# Side-chain swaps in a minibinder for phosphinothricin acetyltransferase

The target is a bacterial phosphinothricin acetyltransferase.

Target sequence: MTSISPSPNSPSTSASTNLTLRPIGPNDAAAILQIYQEGIDTGNATFTAQAPDWTGWDQGHLQSCRIAALLSGEIVGWAALSAYSSRDVYRGVAELSIYITSSAKGQHVGSQLMGRLVEASEQEGFWTLQAGIFTDNAASIRLHEKFGFRCVGVREKIAKMSNGPQKGCWRDVALYERRSSTIGQ

Starting binder sequence: MDPFERFLSTPEGRRIYEAFRRVVPGRSARQYFRGKARRAAARGESEASVLRQLRKALREFERAAQ

All structures and effects on binding here are computed estimates, presumably reasonable but never measured.

## Step 1: Q31R

For Q31R, the predicted verdict on binding is favorable. Binder Gln31, in helix 3, rests against target Gln34. Arginine keeps that contact and adds a salt bridge to target Glu38 and a hydrogen bond to target Thr101. Its length and positive charge probably recruit partners that glutamine cannot. This design becomes the template, the best so far, on which further swaps are made.

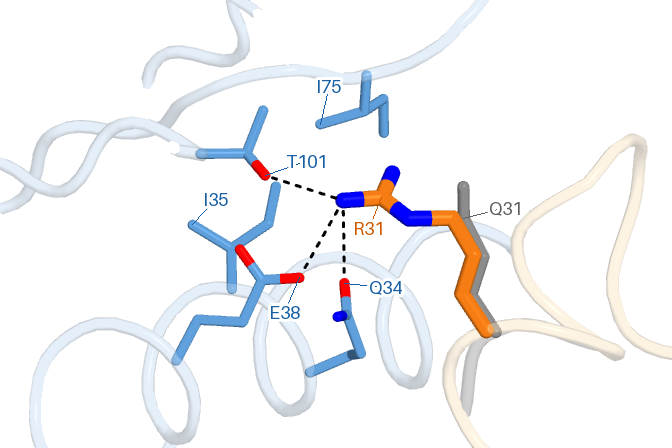
Q31R beside target Gln34, Glu38, Ile75 and Thr101, with the old side chain gray, the new one orange and target residues blue. Only one of the repeated predictions is pictured each time, with dashes for its possible hydrogen bonds; some don't hold up in repeat predictions, and the text doesn't count them.

## Step 2: R27S and A65L

The swaps at issue are R27S and A65L: predicted binding worsens. In helix 3, binder Arg27 lies against target Glu74 and makes a backbone hydrogen bond to it; serine offers a hydrogen bond but loses the packing. In helix 4, binder Ala65 only grazes target Pro26 and Asn27, whereas leucine presses against both. This step cannot apportion the loss, and the template stands.

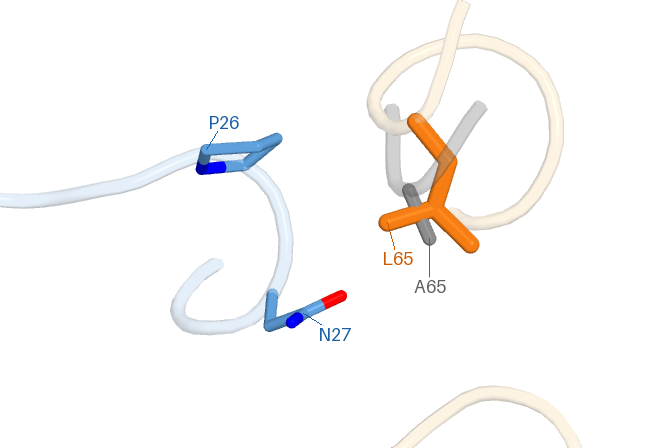
A65L beside target Pro26 and Asn27.

## Step 3: V24R and K36Y

With V24R and K36Y, the binder is expected to bind far less readily. In the template, binder Val24 sits in a loop against target Ala30, and binder Lys36, in helix 3, brushes target Gln50. The variant cannot be placed reliably, so its contacts are unknown. Arginine may be too large for the space beside target Ala30, but either swap could be responsible. Neither is kept.

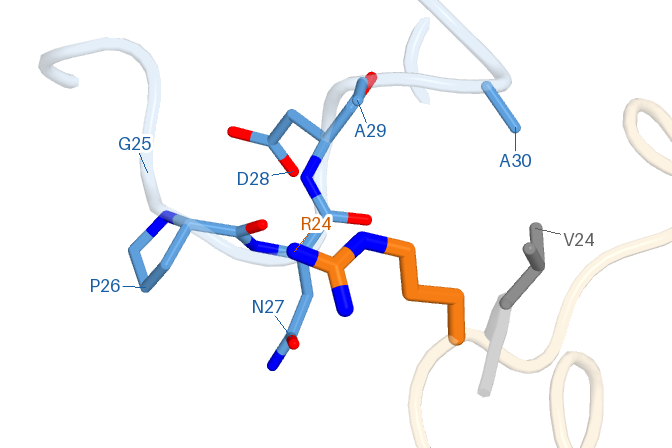
V24R laid onto the earlier design's pose, near target Gly25 through Ala30.

## Step 4: R21E and A65L

For R21E with A65L, the computed verdict is unfavorable. Binder position 21, in helix 2, has no lasting target contact as either residue, while binder Leu65 again meets target Pro26 and Asn27.

Elsewhere, binder Tyr32 gains contact with target Leu33, and binder Arg27 loses its backbone hydrogen bond to target Glu74. Binder Glu60 gains a hydrogen bond to the backbone of target Thr55 but stops resting against target Trp54. Both swaps are dropped.

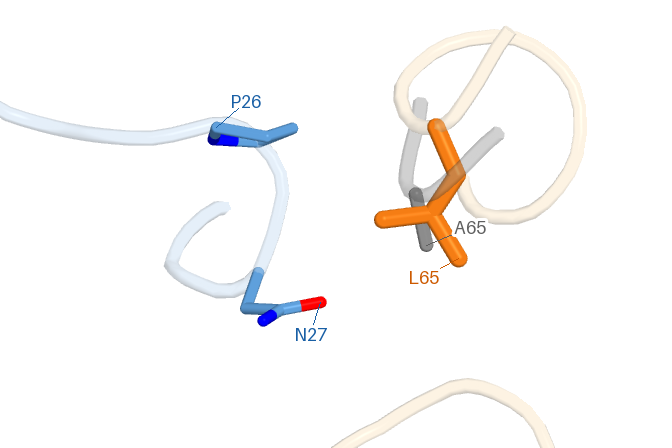
A65L near target Pro26 and Asn27.

## Step 5: A65L

Here A65L is considered alone: modelled binding worsens. Leucine again leans on target Pro26 and Asn27, and binder Glu60 again trades packing against target Trp54 for a hydrogen bond to the backbone of target Thr55. Extra bulk against the target loop may nudge helix 4 out of a better seat, so added contact need not be a gain. The template keeps alanine.

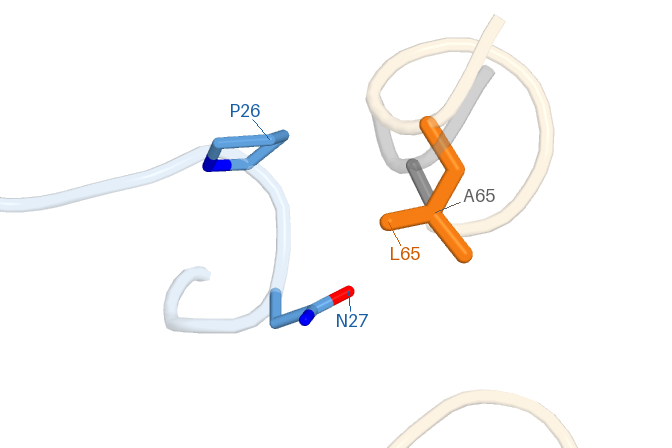
A65L with target Pro26 and Asn27.

## Step 6: V24S

Carrying V24S, the binder is predicted to bind more readily. Valine in this binder loop sits against target Ala30, whereas serine only skims target Asn27 and Ala30. Meanwhile binder Tyr32 reaches target Leu33, and binder Glu60 hydrogen-bonds to the backbone of target Thr55. A small polar residue plausibly lets the neighboring helices settle, although both gains also appear in step 4 and cannot be the whole explanation. V24S joins Q31R in the template.

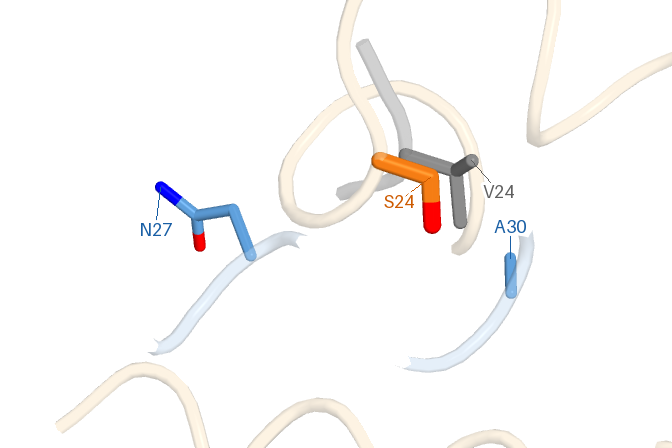
V24S beside target Asn27 and Ala30.

## Step 7: R27S and A65L

For R27S and A65L on the updated template, the predicted verdict is unfavorable. As in step 2, binder Ser27 hydrogen-bonds to target Glu74 without arginine's packing, and binder Leu65 presses on target Pro26 and Asn27. Serine at binder position 24 does not rescue the pair, which is set aside.

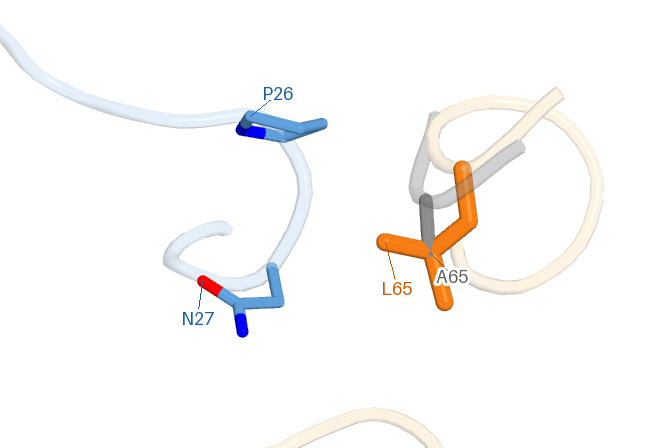
A65L next to target Pro26 and Asn27.

## Step 8: Q53R

The swap in question is Q53R: computed binding worsens sharply. Binder Gln53, in helix 4, has no persistent target contact, and arginine only just reaches target Gln50. So faint a contact does not explain so large a loss. The template is unchanged.

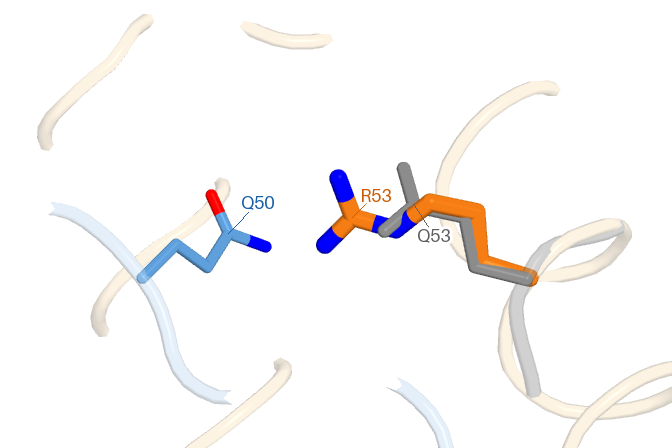
Q53R near target Gln50.

## Step 9: R31E and A65I

With R31E and A65I, the binder is expected to bind far less readily. In the current template, binder Arg31 forms a salt bridge with target Glu38 and hydrogen bonds to target Thr101 and the backbone of target Ile75. The variant has no dependable placement. Glutamate would plausibly repel target Glu38, and isoleucine at binder position 65 may crowd target Pro26 and Asn27, but the effects cannot be separated. Neither swap is retained.

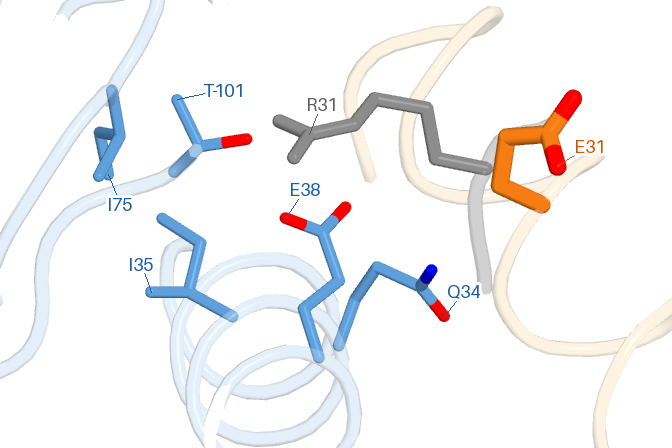
R31E among target Gln34, Ile35, Glu38, Ile75 and Thr101.

## Step 10: F61L

For F61L, the modelled verdict is strongly unfavorable. Binder Phe61, in helix 4, spans a hydrophobic patch of target Ala29, Ala30, Leu33 and Trp54. Leucine reaches only the alanines, and binder Arg31 also loses its hydrogen bond to target Thr101. The patch appears to need the breadth of the aromatic ring as well as its nonpolar character. Phenylalanine stays.

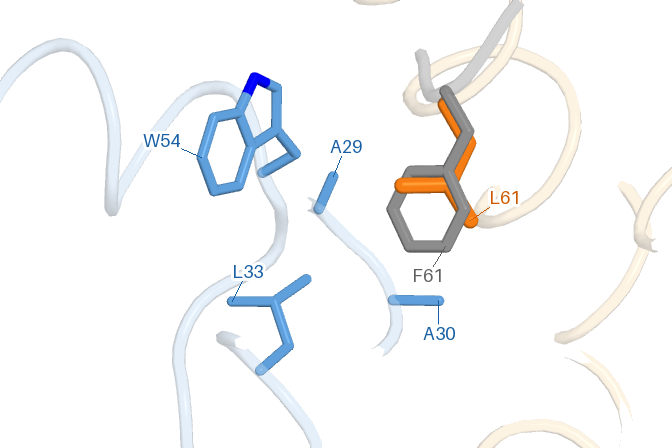
F61L beside target Ala29, Ala30, Leu33 and Trp54.

## Step 11: R27S

Now R27S is examined by itself: predicted binding holds about level. Serine preserves the backbone hydrogen bond to target Glu74 and replaces arginine's packing with a further hydrogen bond. Binder Arg31 also gains packing and a hydrogen bond with target Gln34. These exchanges seem to balance, which points to A65L as the liability in step 7. With no clear gain, the template retains Arg27.

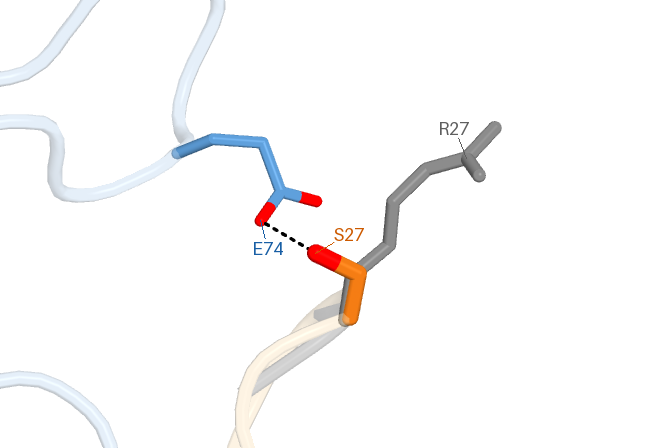
R27S beside target Glu74.

## Step 12: F33V and Q53R

Bearing F33V and Q53R, the binder is predicted to bind more readily. Neither binder position 33, in helix 3, nor 53, in helix 4, touches the target consistently before or after, so the contacts offer no explanation. Since Q53R alone does much worse on the same template, Val33 evidently changes how Arg53 is tolerated, perhaps through the way the helices fit together. F33V alone is untested, and both swaps enter the template.

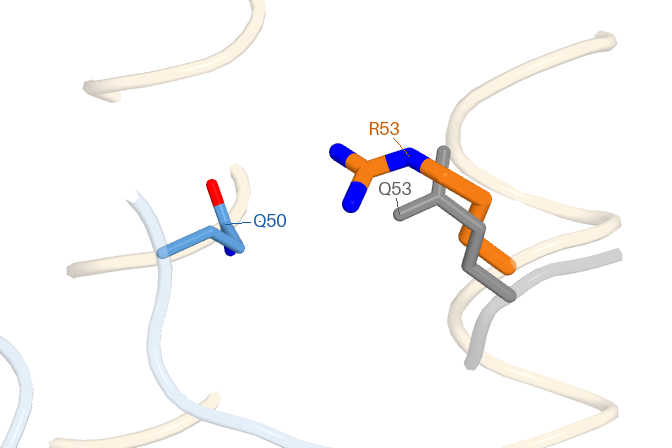
Q53R with target Gln50.

## Step 13: S24L

For S24L, the computed verdict is strongly unfavorable. Binder Ser24 lightly touches target Asn27 and Ala30; with leucine, no trustworthy arrangement of the complex emerges. Serine outperforms valine here, and both designs with a larger residue, leucine or arginine, fare badly, which suggests that room is limited. The template keeps serine.

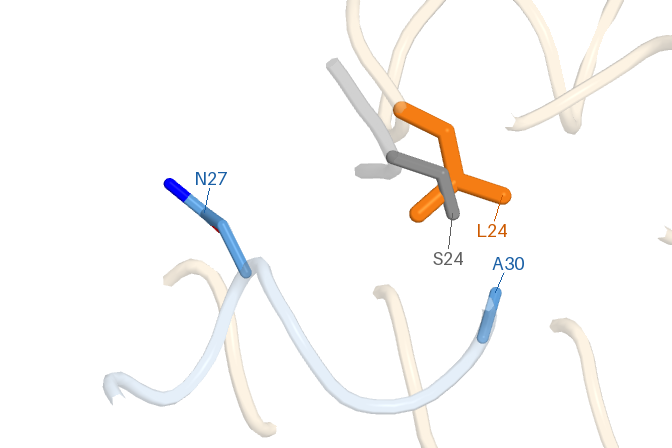
S24L near target Asn27 and Ala30.

## Step 14: E60L

The swap under study is E60L: predicted binding worsens greatly. Binder Glu60, in helix 4, lies against target Asp53 despite their like charges, and hydrogen-bonds to the backbone of target Trp54 and Thr55. A leucine side chain removes the repulsion but cannot make those bonds, and the variant's position on the target becomes uncertain. The bonds probably outweigh the cost of the charge, and glutamate remains.

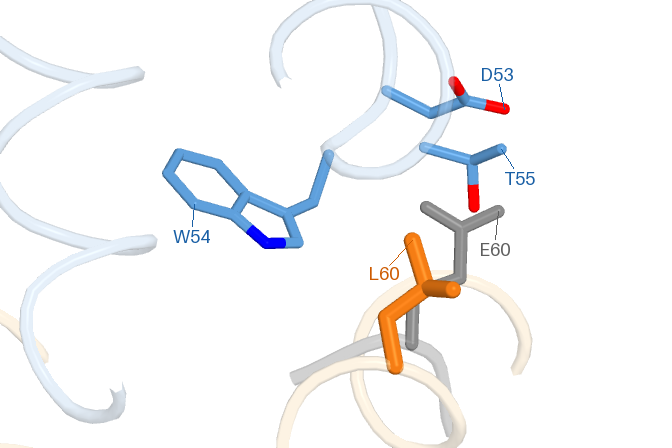
E60L laid onto the earlier design's pose, beside target Asp53, Trp54 and Thr55.

## Step 15: Y32L

With Y32L, the binder is expected to bind far less readily. Binder Tyr32, in helix 3, lies across Ala30, Leu33 and Gln34 of a target helix. The leucine variant cannot be positioned with confidence, presumably because a shorter, branched side chain cannot cover the same surface as a flat ring. The swap is discarded.

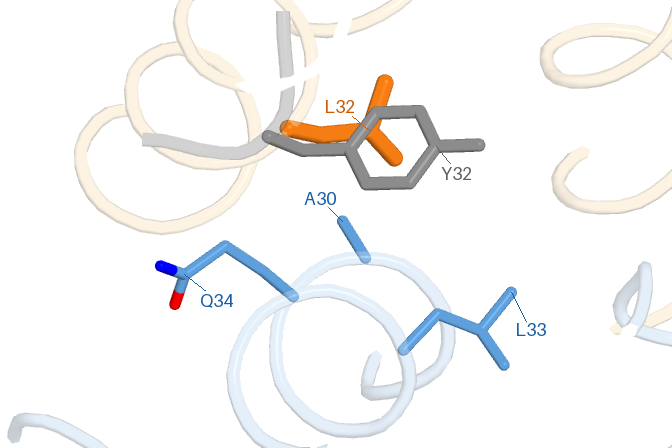
Y32L laid onto the earlier design's pose, beside target Ala30, Leu33 and Gln34.

## The resulting design

The best design overall is the template from step 12, carrying V24S, Q31R, F33V and Q53R. Its predicted binding is far better than that of the start, and its interface is modelled with confidence.

Final binder sequence: MDPFERFLSTPEGRRIYEAFRRVSPGRSARRYVRGKARRAAARGESEASVLRRLRKALREFERAAQ

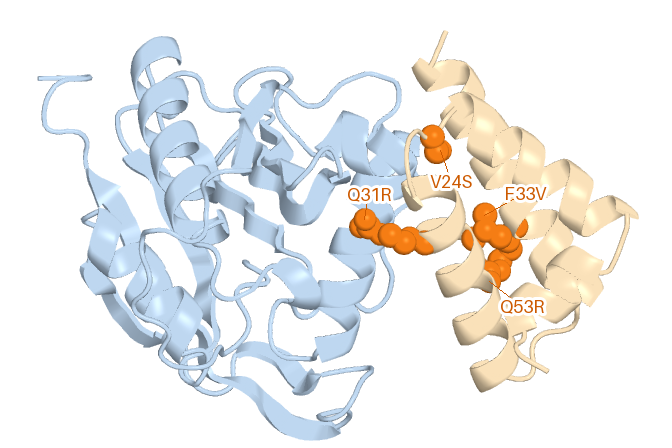
The whole final complex, with the target pale blue, the binder pale orange and side chains that differ from the start as orange spheres.

## What this target wants from a binder

The predictions favor aromatic rings at binder positions 32 and 61, covering the target patch around Ala30, Leu33 and Trp54. They also favor glutamate at binder position 60, to engage the target backbone at Trp54 and Thr55, and a small residue such as serine at binder position 24. Arginine is preferred at binder position 31, though its partners vary: earlier templates show a salt bridge to target Glu38, the final design only a hydrogen bond to the backbone of target Ile75.

Binder position 27 accepts arginine or serine beside target Glu74. Binder Arg39 and Lys56 form salt bridges with target Asp41 and Asp53, respectively, but their importance is untested.

On the binder, the predictions discourage leucine at 24, 32, 60, 61 or 65, and Arg53 without Val33. Negative charge at 31 is probably also best avoided, although it is tried only alongside another swap.